# Mutating a minibinder against an ImmA/IrrE family metallo-endopeptidase

The target was an ImmA/IrrE family metallo-endopeptidase from Bacillaceae.

Target sequence: MIDGKVFRVGGVDYSVELVPDLNRLHQLWGQVTYQDTNIQIEKGLSPSRINNVLIHELTHAIFNEAGFMEQDEDVINRVAAVLHSVLRDNDFGFVRDKEDE

Starting binder sequence: MTFDTSSLPPRYRPLARQALAAVRRNMAEVRRLLARASDDGISVRPYREGDRVVADAAVDHNVARLTFEIVDAGARRLRPVGPVKNVHQSRA

Predicted structure:
């Protein structure tokens, strides 16, 4: 369950929360607030949809931490879809530092 | 203190900052700024969130958000709380 998880993007820790009524009140499935380093996702979505939205919002965060303040949603959609498959289909354990073993 | 509206395309930033700042002023001035913002393609949406008023200045999926506290409900006086927050939204 991703509620309450933290993802470090470019040295910045983004917190994820599943919130009720994001869709009912604002017609949103997700949003990222950069000053709060916070990602909100609609709690009522299916698990696979929540994961999809999470990768989408993390793609926004990646672009933001890379310095792209203004972002094109079509570009984000396209990159996020491919990134999702890259993350799901591969094991990246080999890139992590082995600390304090 | 300059409001950071960098989530918006550059040509909208000055007007968005003016519209967000005007929320605490009188209704006639707010109405004029909101009408001009709409003509220039900026949607400004104030709404309540708990005991606060939030105003989103949006172009497409790019949002500049400012939060206000109510300092006099009878006179509709608002004071900004914290900086403008830059937001990207994903619509349903």
């Amino acid at each position: 369950m991703i509620d309450g998880k933290v993802f470090r993007v470019g040295g910045v820790d983004y917190s994820v929360e599943l919130v009720p009524d994001l869709n009912r009140l604002h017609q949103l499935w997700g949003q990222v607030t950069y000053q709060d380093t916070n990602i909100q996702i609609e709690k009522g979505l299916s698990p696979s949809r929540i994961n999809n939205v999470l990768i989408h919002e993390l793609t926004h965060a990646i672009f933001n931490e890379a310095g792209f303040m203004e972002q094109d949603e079509d570009v984000i959609n396209r990159v996020a879809a491919v990134l999702h498959s890259v993350l799901r289909d591969n094991d990246f354990g080999f890139v992590r530092d082995k600390e304090d073993e | 203190m300059t409001f950071d509206t960098s989530s918006l395309p550059p040509r909208y930033r000055p007007l968005a900052r003016q519209a967000l700042a005007a929320v605490r002023r009188n209704m006639a001035e707010v109405r004029r700024l909101l009408a001009r913002a709409s003509d220039d393609g900026i949607s400004v949406r104030p709404y309540r969130e708990g005991d606060r008023v939030v105003a989103d200045a949006a172009v497409d999926h790019n949002v500049a958000r400012l939060t206000f506290e109510i300092v006099d409900a009878g006179a509709r006086r608002l004071r900004p709380v914290g900086p403008v927050k830059n937001v990207h939204q994903s619509r349903a």

All structures and outcomes described here were predicted by computation, and none was measured in an experiment.

## N86Y+V87F

Relative to the starting binder, the first incumbent, N86Y+V87F was computed to be strongly unfavorable. On binder strand 6, N86 had made backbone hydrogen bonds with target Y34 and Q35, while V87 had rested against target Q31 and T33. The mutant could not be placed reliably on the target. Adjacent aromatic rings may have been too bulky for the pairing strand, though neither was tested alone.

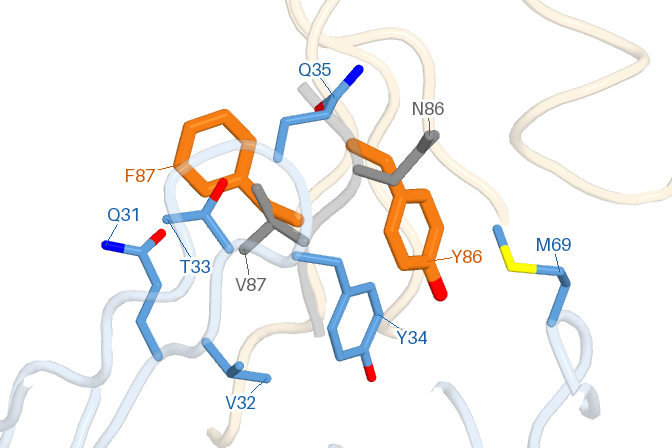
N86Y+V87F near target Q31, T33, Y34 and Q35, with old side chains in gray, new ones in orange and target residues in blue. These views use one predicted model apiece and draw its polar contacts as dashes; only those that persist from model to model count as bonds in the text.

## A35V+N86F

A35V+N86F was computed to be strongly favorable and became the incumbent. In a binder loop, A35 had lacked any stable contact, whereas valine reached target E70, which binder P9 stopped touching. F86 preserved the backbone hydrogen bonds and laid its ring against target Y34 and M69. Added nonpolar contact plausibly helped, but the gain could not be assigned to either mutation.

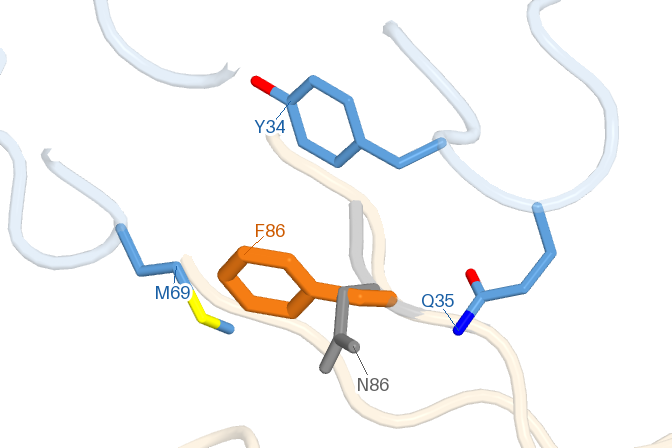
N86F beside target Y34, Q35 and M69.

## R45Y+F86D

The mutant R45Y+F86D was computed to be highly unfavorable against the new incumbent. On binder strand 2, tyrosine gave up the arginine's hydrogen bond to target H26 and found no lasting partner. D86 kept the backbone bonds and its contact with target Y34 but lost target M69, perhaps because a carboxylate suited those neighbors poorly. Binder H88 also exchanged its hydrogen bond to target Y34 for bonds to target H60 and E73.

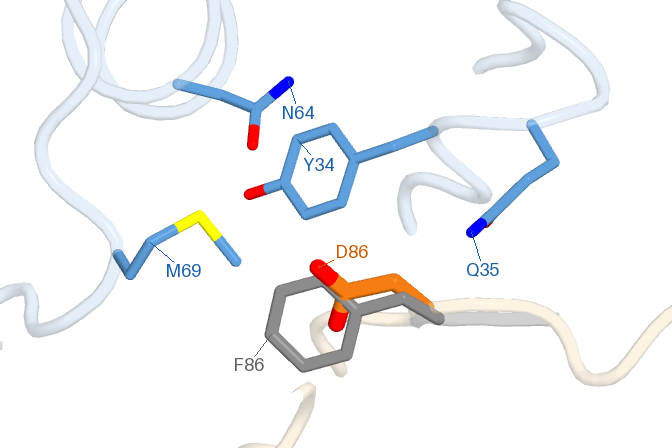
F86D among target Y34, Q35, N64 and M69.

## A37S+F86N

Computed to be strongly favorable, A37S+F86N took over as incumbent, carrying A35V forward. Binder loop position 37 made no persistent target contact as either alanine or serine. The restored N86 kept the backbone bonds and lay against target Y34 but left target M69, while binder H88 gained a hydrogen bond to target H60. These contacts did not readily explain so large a gain, but phenylalanine at 86 was evidently dispensable.

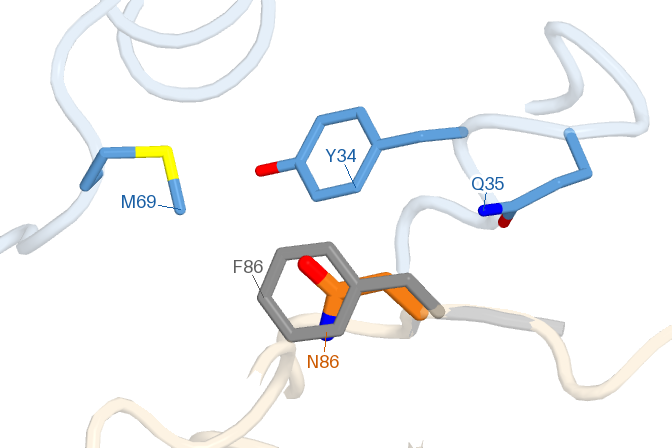
F86N next to target Y34, Q35 and M69.

## K85Q+N86L

K85Q+N86L, on binder strand 6, was computed to be markedly unfavorable, so the incumbent stayed. K85 had formed a salt bridge with target D36, whereas neutral glutamine bonded to the backbone of target Q35 and D36. L86 reached target M69 but lost the backbone bond to target Q35. The new nonpolar contact apparently could not offset the lost charge pairing and rearranged hydrogen bonds.

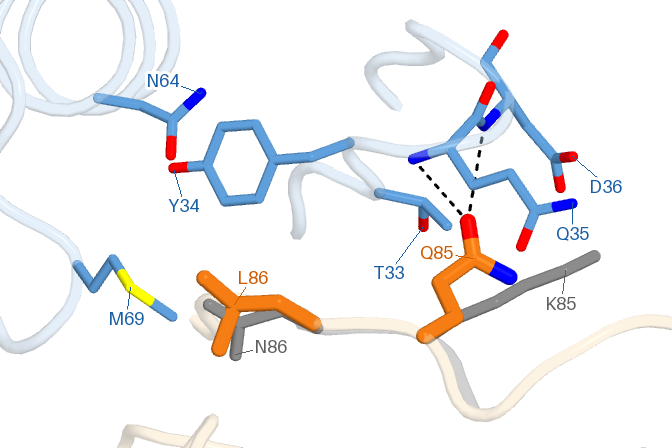
K85Q+N86L with target T33, Y34, Q35, D36 and M69.

## H61N+K85F

Combining H61N with K85F was computed to be unfavorable by a wide margin. Binder loop residue H61 had hydrogen-bonded to the backbone of target Q71 and leaned on target E73, while asparagine engaged only E73, adding a hydrogen bond there. F85 still lay against target T33 and Q35 but could not form the salt bridge to target D36, suggesting that bulk was no substitute for charge.

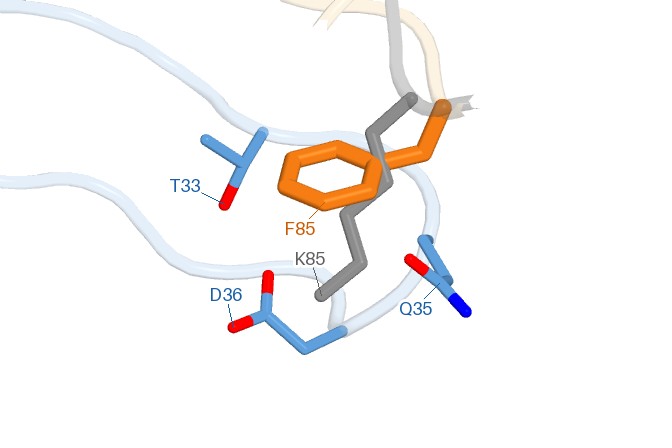
K85F facing target T33, Q35 and D36.

## H61N+R65Y

The effect of H61N+R65Y was computed to be strongly unfavorable. N61 again hydrogen-bonded to target E73 instead of the target Q71 backbone. On binder strand 4, R65 had donated a hydrogen bond to target Q31, but the stiffer tyrosine only grazed target T33 and D36. H61N was shared with the previous mutant and may have hurt both, although each partner mutation also removed a polar interaction.

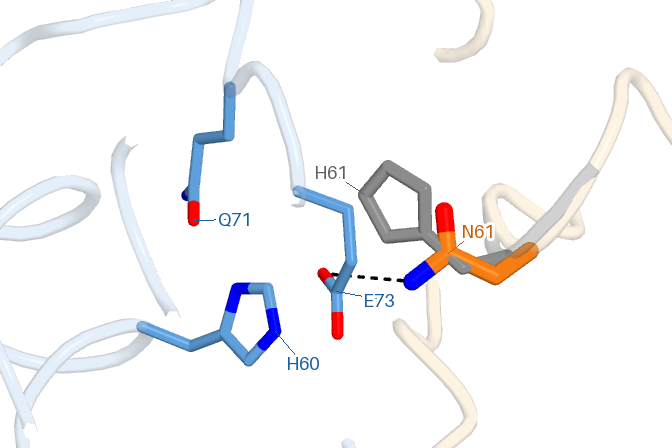
H61N near target H60, Q71 and E73.

## R91G+A92L

At the binder's C terminus, R91G+A92L was computed to be unfavorable, though less severely than the earlier losing mutants. Position 91 only brushed target Q27, L28 and W29 before and after. L92 remained against target W29 but lost the alanine's backbone pairing with target Q27, and binder S90 lost its packing against target G30. A flexible glycine followed by a larger residue may have frayed the strand's end.

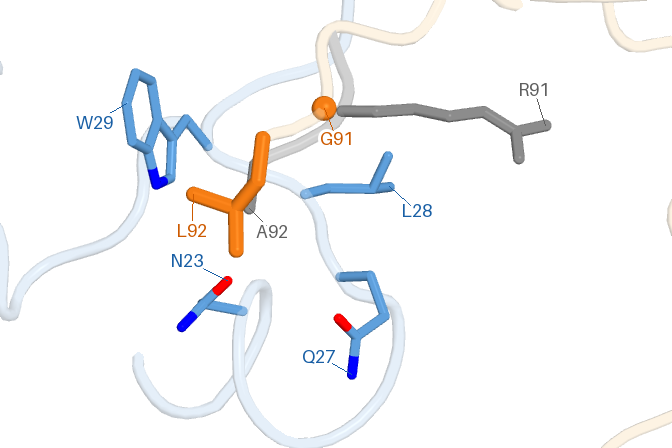
R91G+A92L alongside target N23, Q27, L28 and W29.

## H61Y+V87Q

H61Y+V87Q was computed to be very unfavorable. Y61 still touched target E73 but lacked the bond to the target Q71 backbone. Q87 gained a hydrogen bond to target T33 while losing contact with target Q31, which also lost its bond to binder R65. Valine, compact and well suited to strands, may have fitted this spot better than a long polar side chain.

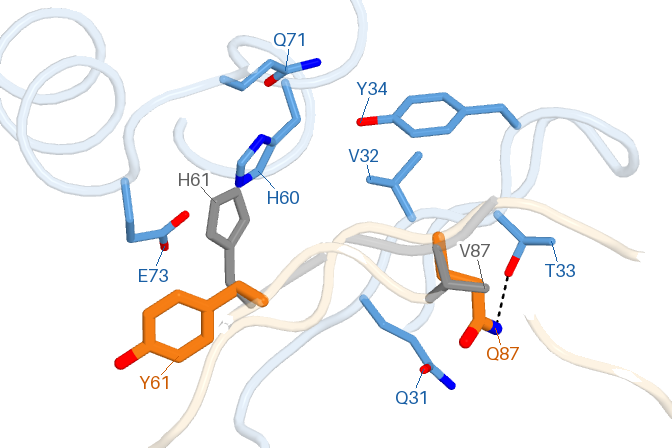
H61Y+V87Q with target Q31, T33, Q71 and E73.

## R65M+K85T

Against the incumbent, R65M+K85T was computed to be strongly unfavorable. The mutations removed the positive side chains that had supplied the hydrogen bond to target Q31 and the salt bridge to target D36. Those losses were a plausible cause, but no dependable model of the complex emerged to show what the new residues did.

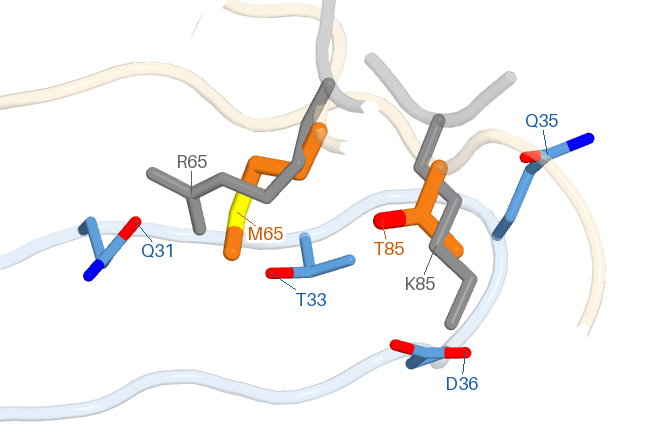
R65M+K85T near target Q31, T33, Q35 and D36.

## R32W+H88Y

The pair R32W+H88Y was computed to be highly unfavorable. R32, on binder helix 1, had only skimmed target M69. Binder H88, on strand 6, had paired its backbone with target V32, nestled among target Y34, H60 and Q71, and hydrogen-bonded to Y34 and H60. The mutant's placement was uncertain, but the larger tyrosine probably could not reproduce the bonding geometry of histidine's ring nitrogens.

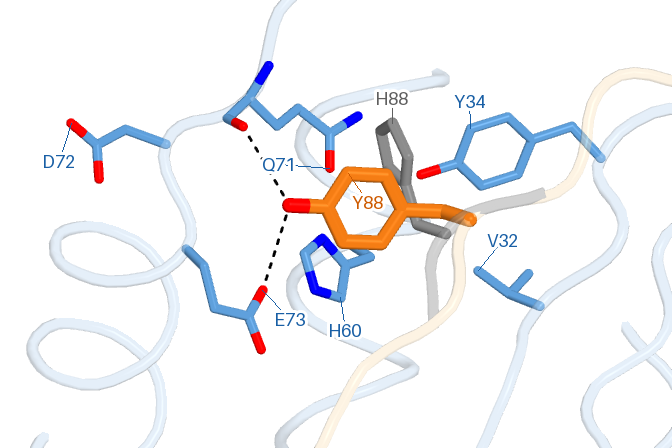
H88Y among target V32, Y34, H60 and Q71.

## K85N+N86A

K85N+N86A was computed to be unfavorable to a large degree. N85 hydrogen-bonded to target D36 and to the backbone of target Q35 and D36, but lost the salt bridge and the contact with target T33. A86 retained the asparagine's contacts, which pointed toward the missing lysine as the cause. However, the bonds from binder H61 to target Q71 and from binder H88 to target H60 also disappeared.

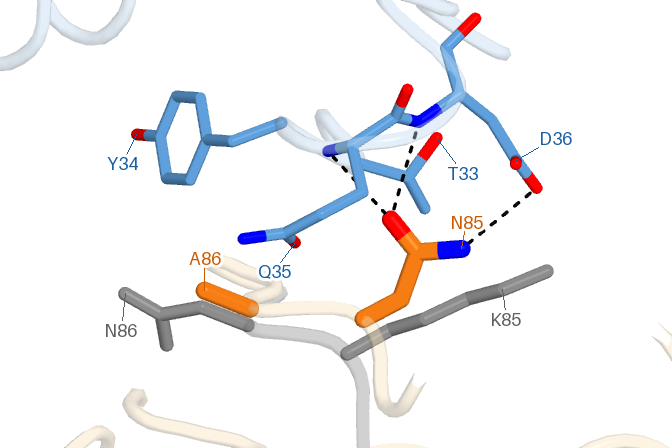
K85N+N86A beside target T33, Y34, Q35 and D36.

## V84S+H88M

Introducing V84S+H88M was computed to be strongly unfavorable, and the binder's position on the target was left unresolved. Binder loop residue V84 had made only glancing contact with target Q35, so H88M seemed the likelier cause. Methionine offered similar bulk to histidine without the polar ring that had bonded to target Y34 and H60.

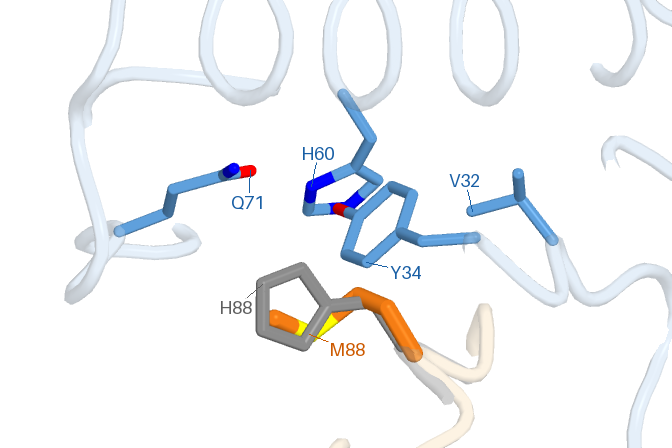
H88M with target V32, Y34, H60 and Q71.

## R65S+H88Y

R65S+H88Y was computed to be markedly unfavorable and yielded no trustworthy bound arrangement. Serine was presumably too short to reach target Q31 as arginine had, while tyrosine again replaced the histidine that had linked target Y34 and H60. Either change could have accounted for the result.

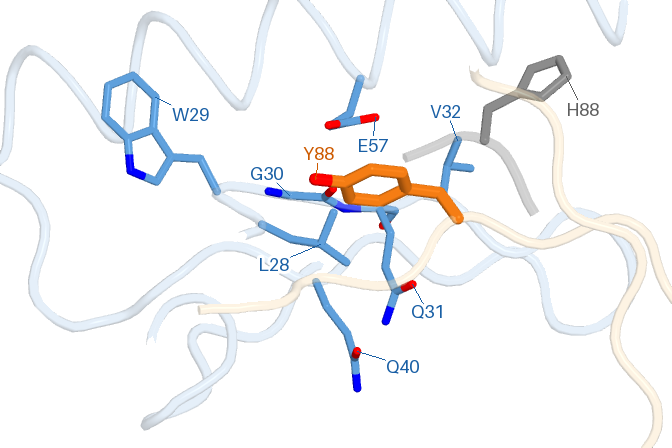
H88Y, with the mutant overlaid on the earlier design's pose, shown with target W29, G30, Q31, V32 and E57.

## R32W+H88L

The mutant R32W+H88L was computed to be very unfavorable, and its contacts could not be predicted reliably. Tryptophan again replaced a helix residue with only marginal contact to target M69. Leucine's side chain could not hydrogen-bond to target Y34 or H60. Together with the tyrosine and methionine mutants, this suggested that binder position 88 needed both histidine's shape and its polarity.

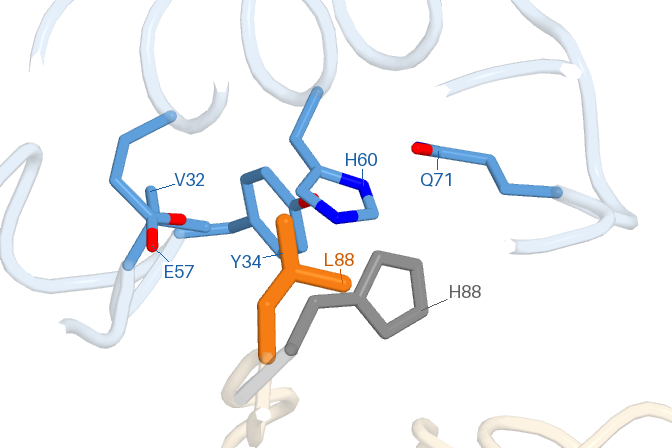
H88L, with the mutant superimposed on the earlier design's pose, near target V32, Y34, E57, H60 and Q71.

## K85Y+Q89G

On binder strand 6, K85Y+Q89G was computed to be strongly unfavorable, with no well-defined complex. Tyrosine removed the charge that had paired with target D36. Glycine removed a side chain that had lain against target L28 and Q31 and hydrogen-bonded to the latter, and it may also have loosened the strand.

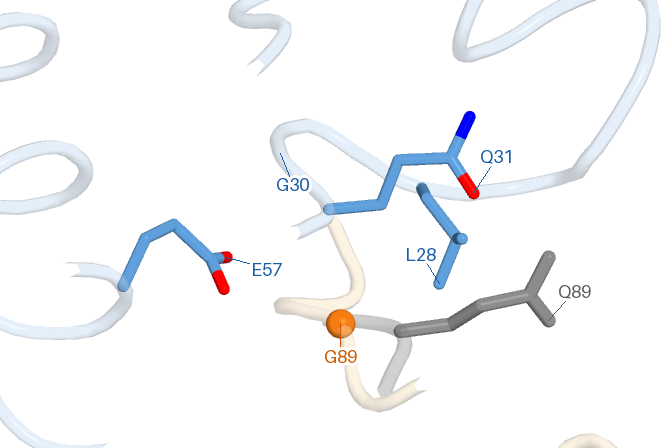
Q89G next to target L28, G30, Q31 and E57.

## H61K+N86I

H61K+N86I was computed to be highly unfavorable. Lysine replaced the ring that had contacted target Q71 and E73, and isoleucine put a branched nonpolar group where asparagine had met target Y34 and Q35. A positive charge near a glutamate and an isoleucine in a strand were both chemically reasonable, and without a credible model of the complex the result remained unexplained.

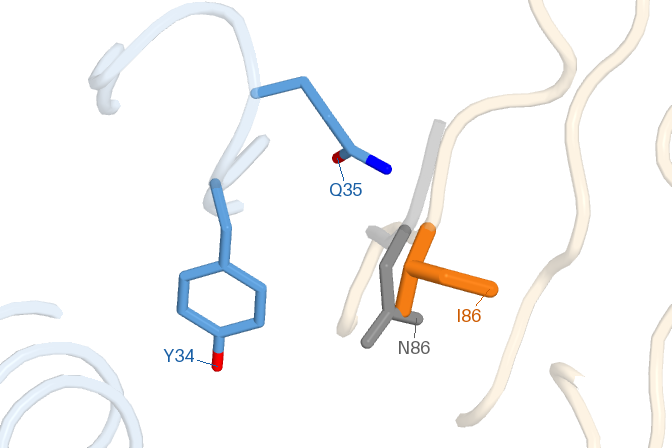
N86I beside target Y34 and Q35.

## The final design and what the predictions favored

The best design overall was the incumbent established by A37S+F86N. Because position 86 had reverted, it differed from the start only by A35V+A37S, a combination computed to be strongly favorable.

Final binder sequence: MTFDTSSLPPRYRPLARQALAAVRRNMAEVRRLLVRSSDDGISVRPYREGDRVVADAAVDHNVARLTFEIVDAGARRLRPVGPVKNVHQSRA

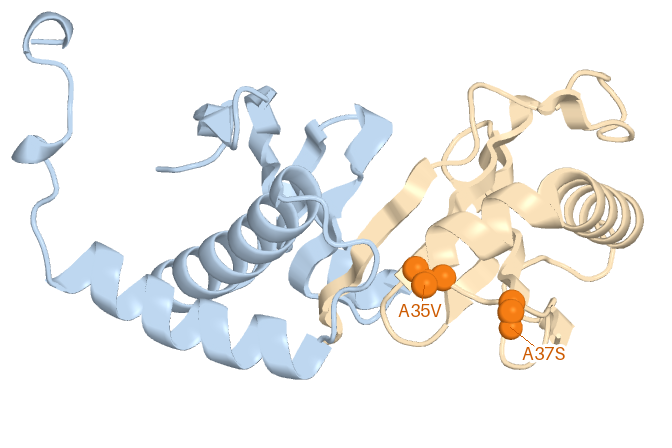
The whole final complex, with the target in pale blue, the binder in pale orange and side chains that differ from the start as orange spheres.

The predictions favored a binder whose residues 85 to 92 ran along target residues 27 to 36, held by backbone hydrogen bonds and closely matched side chains. Since mutations always came in pairs, the preferences at single positions were inferred. The best supported were a long, positive lysine at binder position 85, opposite target D36, and a histidine at 88, between target Y34 and H60. The bond to target H60 vanished in many unfavorable mutants, although R45Y+F86D showed that gaining it was not sufficient.

Elsewhere along that stretch, the favored binder had a compact valine at 87, a glutamine at 89 bonding to target Q31, and a small alanine at 92 against target W29. Asparagine served well at 86, though phenylalanine also appeared in a favorable mutant. Binder S90, which hydrogen-bonded to target H56 and E57, was never varied.

Around the strand, the predictions favored keeping binder R65 for target Q31 and binder H61 for target Q71 and E73. They also favored the binder loop carrying V35, against target E70, together with S37, whose role the contacts did not reveal. Binder Y47 and E49 met target H26 in the final model but went untested.

The changes to avoid, for predicted binding, were replacing binder H88, neutralizing K85 or R65, exchanging H61, enlarging V87 and putting glycine into the pairing strand. New hydrogen bonds or nonpolar contacts did not rescue the mutants that made those changes.